# Mutating a minibinder against a RidA family protein

The target was a RidA family protein from Chloroflexota.

Target sequence: MARKVLHIPGKWHGGQPIPPATKTGPLVTSGGVMGLNPDTNEVPEDIAEQAKWAFEHVRRIMAAAGGTTDDIAHMNVFVKSRDARPIINEEWVAMFPDEESRPTRHTIQNDNLAGNMQLQLQFTAYVA

Starting binder sequence: MSEEDRELKKKFFAQLLERRPVRYKLAALRKAGSKDQAAIAGLEAKLALFDAFEDAYEERFGDQ

Structure prediction before any mutation:
């Protein structure tokens, strides 16, 4: 089965040849999904705005894949500081309000996030 | 896990749904340049209470 790039608004990865996500049959794999404002192509300074955009991009990737966020199996959450976790949890529970069907999550501190990134998401999904 | 722990986790997750709109409302007032300092301070106080609850929760259950 052929791997296809999933296109969403924004200039992803600073013009590097890295797509925001791909679909290979039913498998959806994201790259690093940061809080990019696709209208300005900048990552805003405010962490709550970054989290809002990052989770919006997750929704957009899943729509481009022909699925919904219910199809997400797992998400890695990279944070520059664990202080971001309360704001990320707000977006997380809003996206996955049903405790019994919530995807797995692994939160990882990464001091090397580029630029003013305070968070970056990475997920896998299965779209039958 | 004890019944007390299950109830505390349910309360924690419920307050996340409650505090998200408080954070958004505060951001909207600031973006609009609102001069209503009492409204802003009220929302900031609500967020501070949620932060205190989260700190206590994390001390008991650790981070995710």
């Amino acid at each position: 089965m052929a791997r296809k790039v999933l296109h969403i608004p924004g200039k992803w990865h600073g013009g590097q040849p890295i797509p925001p996500a791909t679909k290979t049959g039913p498998l959806v794999t994201s790259g690093g999904v940061m809080g990019l404002n696709p209208d300005t192509n900048e990552v805003p300074e405010d962490i709550a705005e970054q989290a809002k955009w990052a989770f919006e991009h997750v929704r957009r990737i899943m729509a481009a894949a022909g699925g919904t966020t219910d199809d997400i199996a797992h998400m890695n959450v990279f944070v520059k500081s664990r202080d971001a976790r309360p704001i990320i949890n707000e977006e997380w529970v809003a996206m996955f309000p049903d405790e019994e069907s919530r995807p797995t999550r692994h939160t990882i501190q990464n001091d090397n996030l580029a630029g003013n990134m305070q968070l970056q998401l990475q997920f896998t999904a299965y779209v039958a | 896990m004890s019944e007390e722990d299950r109830e505390l986790k349910k309360k924690f997750f419920a307050q996340l749904l409650e505090r998200r709109p408080v954070r958004y409302k505060l951001a909207a007032l600031r973006k609009a340049g609102s001069k209503d300092q009492a409204a802003i301070a009220g929302l900031e106080a609500k967020l501070a209470l949620f932060d205190a609850f989260e700190d206590a929760y994390e001390e008991r259950f650790g981070d995710q």

All structures and effects on binding described here were computed predictions, not laboratory measurements.

## Trial 1: Arg20Asp

Arg20, in the binder's first helix, formed a salt bridge with target Glu91, lay against Glu90, Glu91 and Ala94, and sat near the like charge of target Arg59. With Arg20Asp, the predicted interface was worse than that of the starting design.

The variant could not be placed on the target with confidence. Aspartate is short and negative, so it probably both lost the salt bridge and repelled the two glutamates. Arg20 was kept.

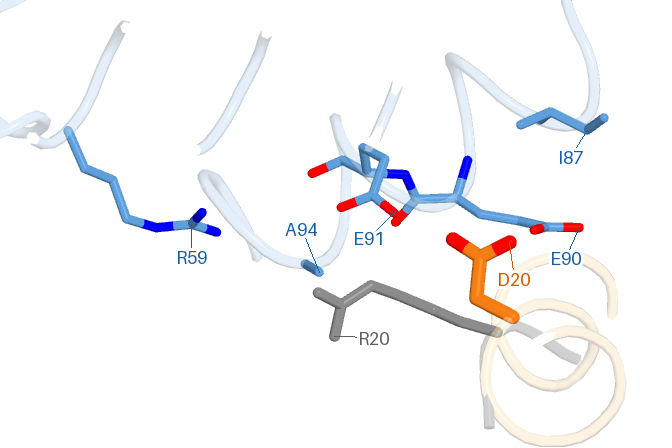
Arg20Asp laid onto the earlier pose, with the old side chain in gray, the new one in orange, and target Arg59, Ile87, Glu90, Glu91 and Ala94 in blue. Each close-up shows one of several predicted models, with close polar atoms joined by dashes; the discussion ignores those that don't recur across predictions.

## Trial 2: Arg23Glu

One helical turn along, binder Arg23 rested against target Ala48, Ile87 and Glu90 and paired its charge with Glu90. Arg23Glu yielded a binder expected to grip the target less firmly than the starting design.

No reliable binding arrangement emerged. Reversing the charge presumably turned attraction to Glu90 into repulsion, and the mutation was dropped.

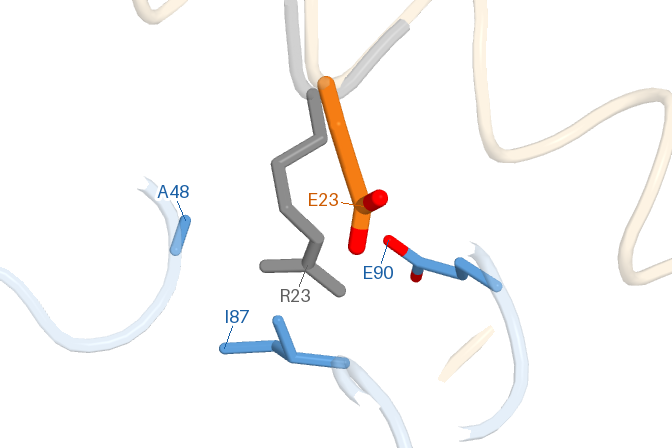
Arg23Glu superimposed on the earlier pose, with target Ala48, Ile87 and Glu90.

## Trial 3: Arg19Tyr/Glu54Gln

Binder Arg19 made a hydrogen bond to the backbone of target Pro86 and lay against Glu90 in a salt bridge. Glu54, in the binder's second helix, also touched Pro86. When the binder carried Arg19Tyr/Glu54Gln, it was predicted to bind less strongly than the starting design.

Its position on the target became uncertain. Losing the salt bridge was a plausible cause, although this trial could not separate the two mutations. Neither was kept.

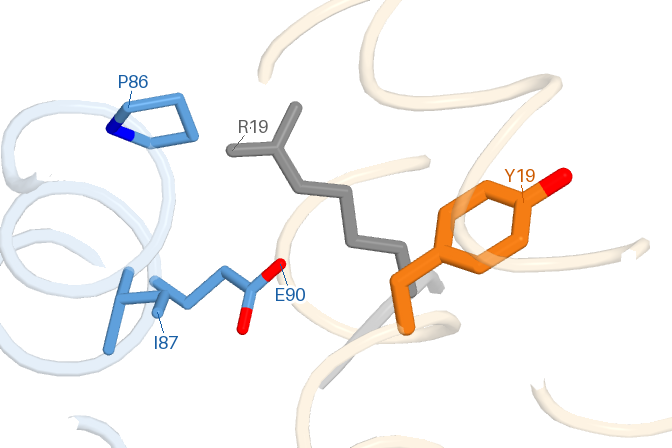
Arg19Tyr with target Pro86, Ile87 and Glu90.

## Trial 4: Arg23Leu

Arg23Leu put a branched hydrocarbon in place of the binder arginine that met target Ala48, Ile87 and Glu90. In the computed comparison with the starting design, the variant came out worse.

It had no dependable placement. Leucine introduced no repelling charge, which suggested that losing arginine's own interactions was costly in itself. Arg23 stayed.

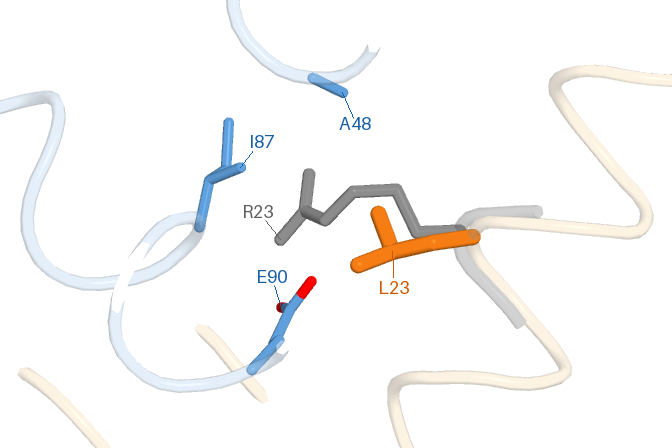
Arg23Leu overlaid on the earlier pose, with target Ala48, Ile87 and Glu90.

## Trial 5: Arg19Tyr

Arg19Tyr alone replaced the binder side chain that linked the backbone of target Pro86 with Glu90. Next to the starting design, this variant was predicted to bind worse.

The way it would sit on the target was unclear, so this mutation did harm even without Glu54Gln. Tyrosine can donate a hydrogen bond, but its rigid, neutral ring probably could not stand in for a flexible, positive side chain. The starting design remained the best so far.

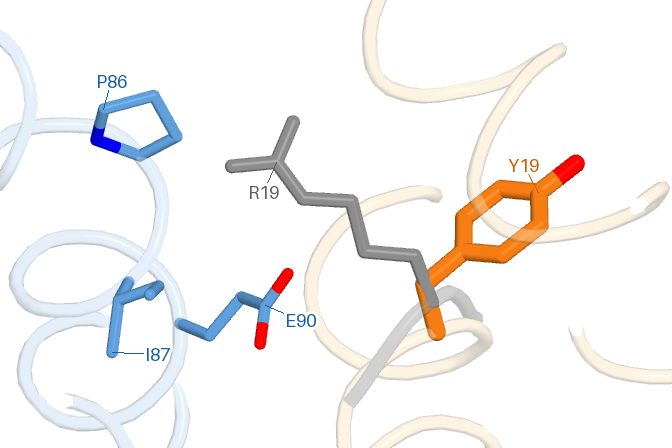
The single mutation Arg19Tyr beside target Pro86, Ile87 and Glu90.

## Trial 6: Arg20Glu

Arg20Glu placed an acid one carbon longer than aspartate where the binder touched target Glu90, Glu91 and Ala94. The modelled interface was worse than that of the starting design.

Again, no trustworthy arrangement was found. The extra reach did not rescue a negative charge, probably because it still faced two target carboxylates. The mutation was discarded.

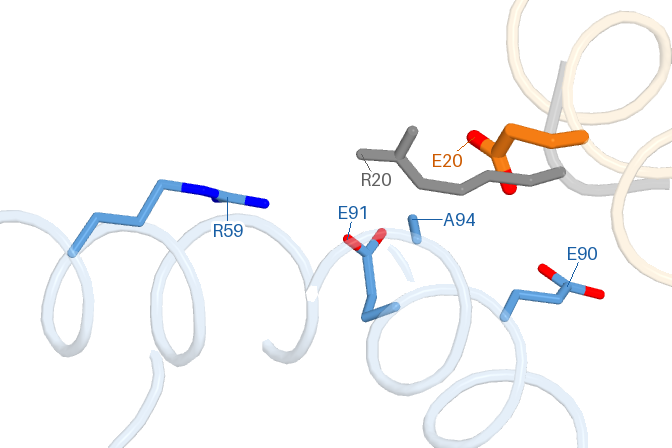
Arg20Glu laid onto the earlier pose, with target Arg59, Glu90, Glu91 and Ala94.

## Trial 7: Ala27Met/Glu58Gln

Neither Ala27 in the binder's first helix nor Glu58 in its second made consistent contact with the target. Ala27Met/Glu58Gln yielded a binder predicted to grip far more firmly than the starting design.

Met27 lay against target Ala48 and Glu49, and binder Lys31 also came into contact with Glu49, while Gln58 still had no regular partner. The longer methionine may have filled space that alanine left open, and removing a negative charge may have suited this acidic site. Neither mutation was tested alone, so the gain belonged to the pair. This variant became the best design so far.

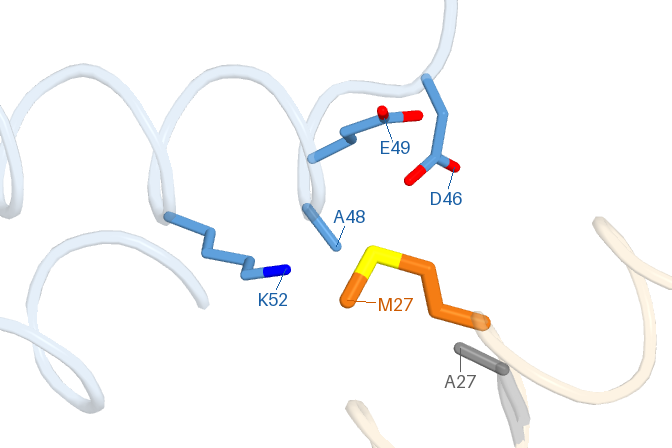
Ala27Met with target Asp46, Ala48, Glu49 and Lys52.

## Trial 8: Leu17Glu

Leu17, in the binder's first helix, covered target Val93 and Ala94. With Leu17Glu, the binder was expected to bind less strongly than the best design so far.

Glu17 only grazed Val93 and lost Ala94. A carboxylate prefers water and was probably a poor match for this nonpolar patch. Leu17 was retained.

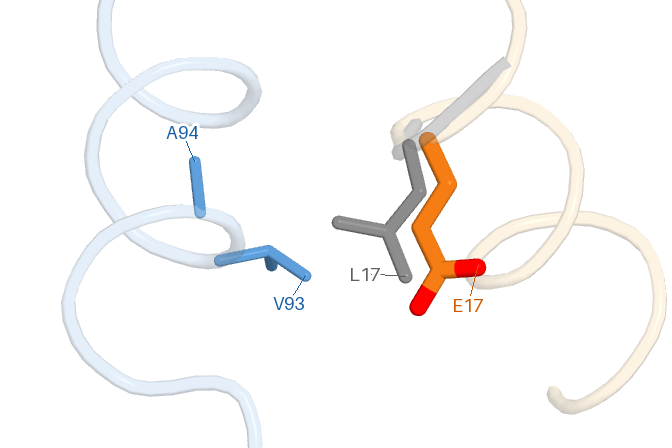
Leu17Glu beside target Val93 and Ala94.

## Trial 9: Tyr24Phe

Binder Tyr24 leaned on target Lys52 and Glu91 and formed a hydrogen bond to Glu91. Tyr24Phe removed only its hydroxyl group. Set against the best design so far, the variant fared worse in the prediction.

Phe24 still met Lys52 but lost both interactions with Glu91. The hydroxyl therefore appeared to be what tied the ring to that glutamate, and tyrosine was kept.

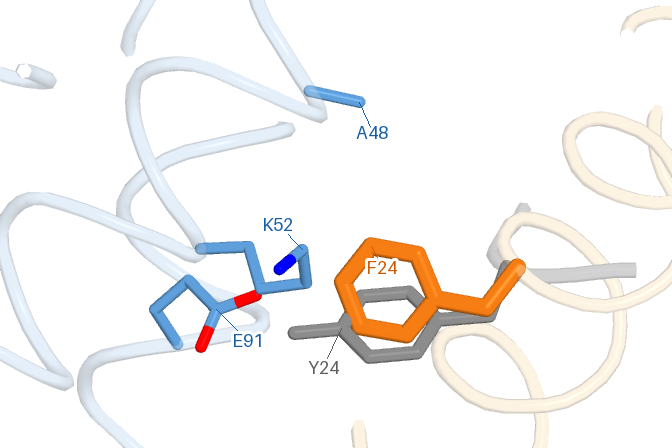
Tyr24Phe with target Ala48, Lys52 and Glu91.

## Trial 10: Phe13Val

Phe13, in the binder's first helix, made only glancing contact with target Val93 and Arg102. Next to the best design so far, the Phe13Val variant was predicted to bind better.

Val13 just brushed Val93, and binder Arg20 no longer sat near the positive charge of target Arg59. The smaller side chain may have let the helix settle more favorably, but its own contacts did not explain the gain. Phe13Val was carried forward.

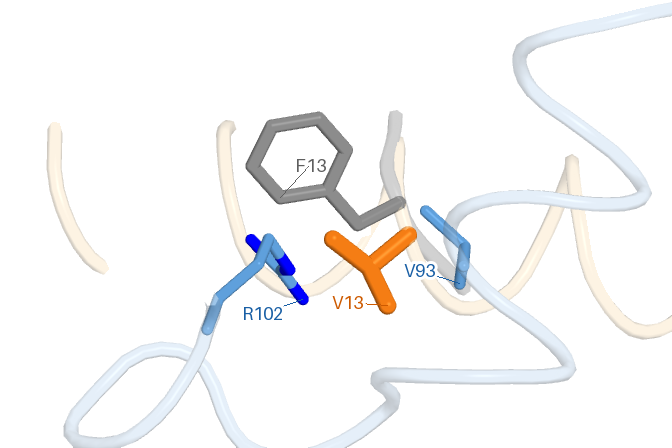
Phe13Val with target Val93 and Arg102.

## Trial 11: Leu16Arg/Arg20Tyr

Binder Leu16 rested on target Asn89, Glu90 and Val93, one turn from Arg20 and its salt bridge to target Glu91. For Leu16Arg/Arg20Tyr, the predicted interface was far worse than that of the best design so far.

The binder could not be positioned reliably. Losing a nonpolar contact and a salt bridge together may have disrupted the middle of the interface, though each mutation's share was unknown. Both were rejected.

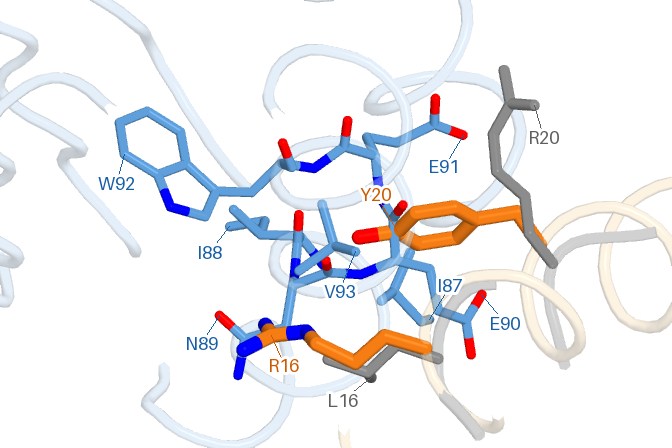
Leu16Arg/Arg20Tyr superimposed on the earlier pose, with target residues Ile87 through Val93.

## Trial 12: Arg23Lys

Arg23Lys preserved the positive charge of the binder residue touching target Ala48, Ile87 and Glu90. It yielded a binder expected to grip far less firmly than the best design so far.

Lys23 kept the salt bridge to Glu90 and the contact with Ala48, but no longer fitted closely against Ile87 or Glu90. Elsewhere, binder Arg19 lost its hydrogen bond to target Pro86, Arg20 its packing against target Glu91, and Lys31 its contact with target Glu49. Charge alone seemed insufficient: arginine's broad, flat guanidinium group probably helped seat the whole helix. Arg23 was retained.

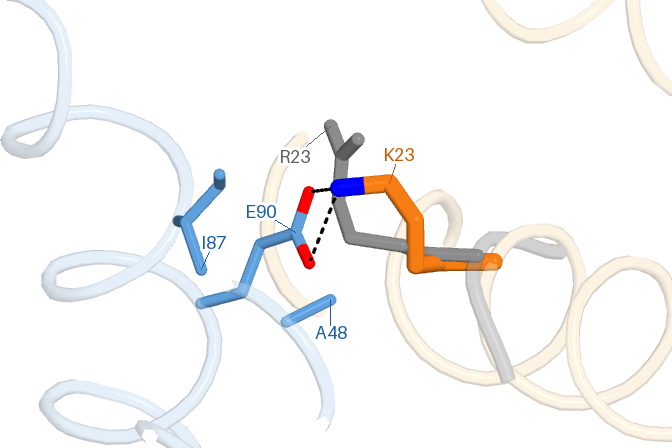
Arg23Lys with target Ala48, Ile87 and Glu90.

## Trial 13: Phe12Tyr

Phe12, in the binder's first helix, had no lasting contact with the target. When Phe12Tyr added a hydroxyl to its ring, the binder was predicted to bind more strongly than the best design so far.

Tyr12 formed a hydrogen bond to target Asn89, and binder Gln58 gained one to target Arg85. The hydroxyl probably supplied a polar link while leaving the ring's role intact. Phe12Tyr joined the mutations carried forward.

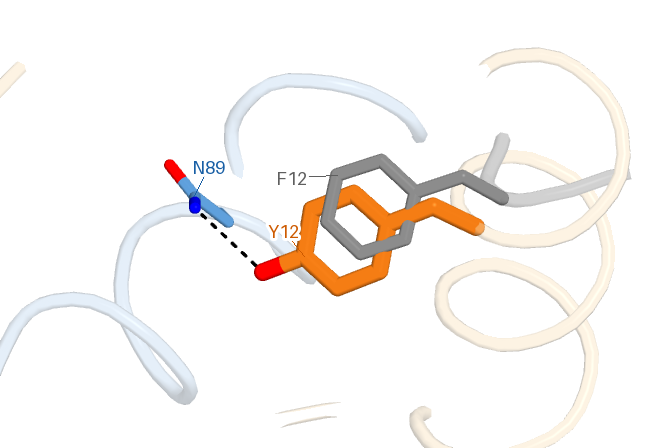
Phe12Tyr beside target Asn89.

## Trial 14: Arg20Phe

Arg20Phe put an aromatic ring where the binder's arginine touched target Glu90, Glu91 and Ala94 and paired with Glu91. The computed comparison placed it below the best design so far.

Phe20 touched the same three residues without a salt bridge. Binder Arg23 also lost its packing against target Glu90, and Lys31 its contact with target Glu49. Covering the surface apparently could not replace the charge pair, and the mutation was dropped.

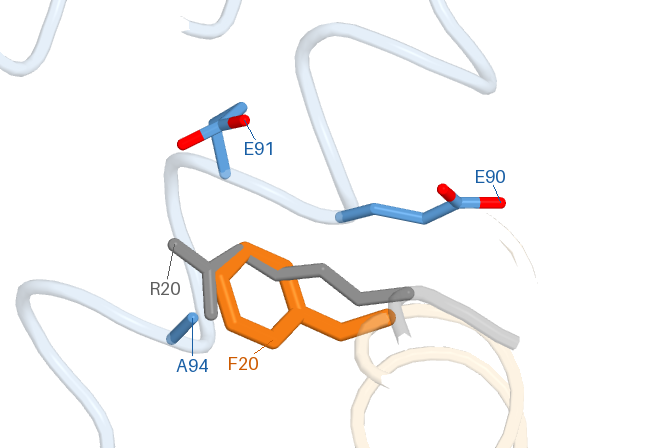
Arg20Phe with target Glu90, Glu91 and Ala94.

## Trial 15: Tyr24Phe

Tyr24Phe was tried in a binder that now carried Val13 and Tyr12, and whose Tyr24 still touched target Lys52 and hydrogen-bonded to Glu91. Next to the best design so far, the variant was predicted to bind far worse.

As before, only the contact with Lys52 survived, supporting a role for the hydroxyl. The contacts did not explain why the penalty was larger this time. Tyr24 stayed.

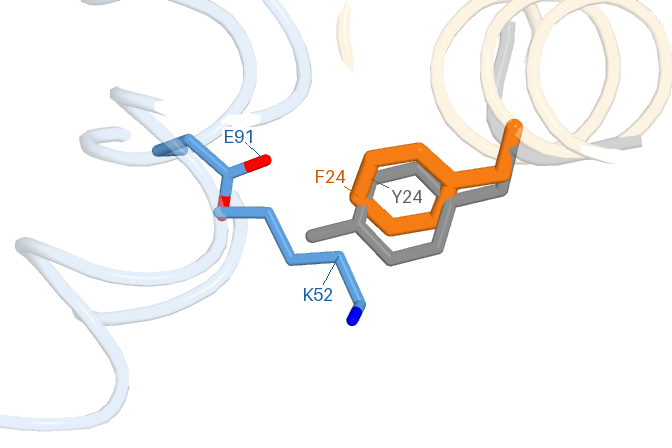
Tyr24Phe with target Lys52 and Glu91.

## Trial 16: Arg20Met

Arg20Met offered a long, flexible, neutral side chain in place of the binder arginine that bridged to target Glu91 and also touched Glu90 and Ala94. The modelled interface was worse than that of the best design so far.

Met20 maintained contact with all three residues, and only the salt bridge disappeared. Together with the other substitutions here, this pointed to a need for positive charge. Arg20 was kept.

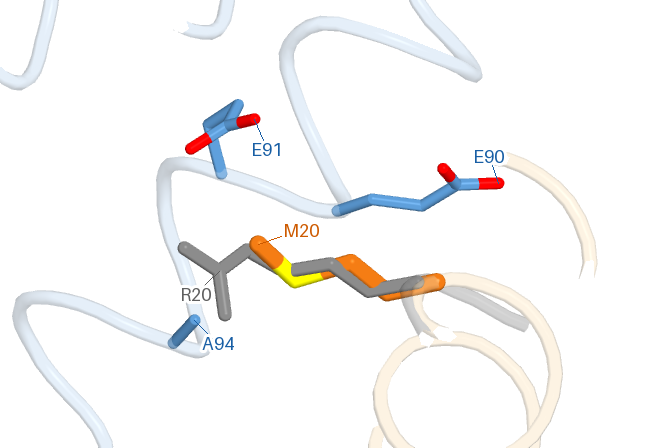
Arg20Met with target Glu90, Glu91 and Ala94.

## Trial 17: Arg23Met

Arg23Met made the same exchange at the binder position contacting target Ala48, Ile87 and Glu90. It yielded a binder predicted to grip far less firmly than the best design so far.

Met23 reached only Ala48. Binder Arg19 lost its hydrogen bond to target Pro86, and Lys31 its contact with target Glu49. Binder Leu17 gained contact with target Ala94, but Arg20 again lay near target Arg59. These scattered changes suggested that the helix shifted without Arg23, much as with lysine. The mutation was discarded.

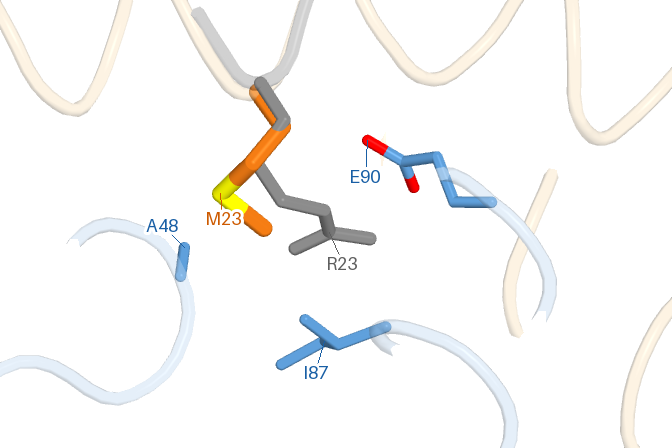
Arg23Met with target Ala48, Ile87 and Glu90.

## Trial 18: Lys9Gln/Lys10Arg

Early in the binder's first helix, Lys9 formed a salt bridge with Glu99 in a target loop, while Lys10 had no regular target partner. With Lys9Gln/Lys10Arg, the binder was expected to bind about as strongly as the best design so far.

Gln9 scarcely reached Glu99, but Arg10 took over the salt bridge, and binder Leu17 gained contact with target Ala94. One charge pair probably compensated for the other. The mutations were not carried forward.

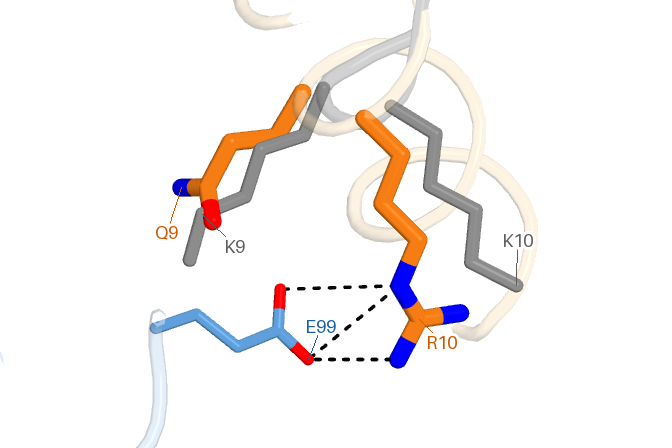
Lys9Gln/Lys10Arg beside target Glu99.

## The best design overall

The best design came from trial 13 and carried Phe12Tyr/Phe13Val/Ala27Met/Glu58Gln. It was predicted to bind far better than the starting design, and its interface was modelled with confidence.

Final sequence: MSEEDRELKKKYVAQLLERRPVRYKLMALRKAGSKDQAAIAGLEAKLALFDAFEDAYQERFGDQ

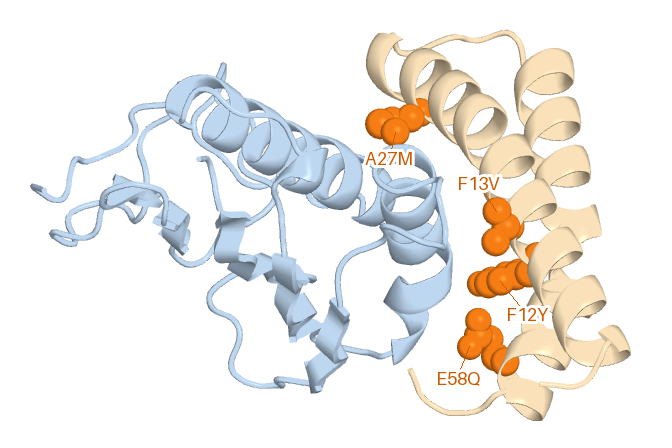
The whole final complex, with the target in pale blue, the binder in pale orange and the side chains that differ from the start as orange spheres.

## What this target wants from a binder

The predictions favored a binder helix that presented positive charges and hydrogen bond donors to target Glu90 and Glu91. Binder Arg19 and Arg23 paired with Glu90, while Arg20 and the Tyr24 hydroxyl engaged Glu91. Position 23 appeared to need arginine's shape as well as its charge.

Around this center, the favored design placed nonpolar Val13, Leu16 and Leu17 against target Val93, and a tyrosine at position 12 within reach of target Asn89. Met27 and Gln58 were favored as a pair. In the final model, binder Met27 lay on target Ala48, Glu49 and Lys52, beside a salt bridge from binder Lys31 to Glu49. Gln58 joined binder Asp63 and the backbones of Gly62 and Gln64 around target Arg85. A positive side chain at binder position 9 or 10 seemed to serve target Glu99 about equally well.

The predictions disfavored acids at binder positions 17, 20 and 23, every tested replacement of the three central arginines, and removal of the Tyr24 hydroxyl. Even exchanges usually considered conservative, such as arginine to lysine at position 23, carried large predicted costs.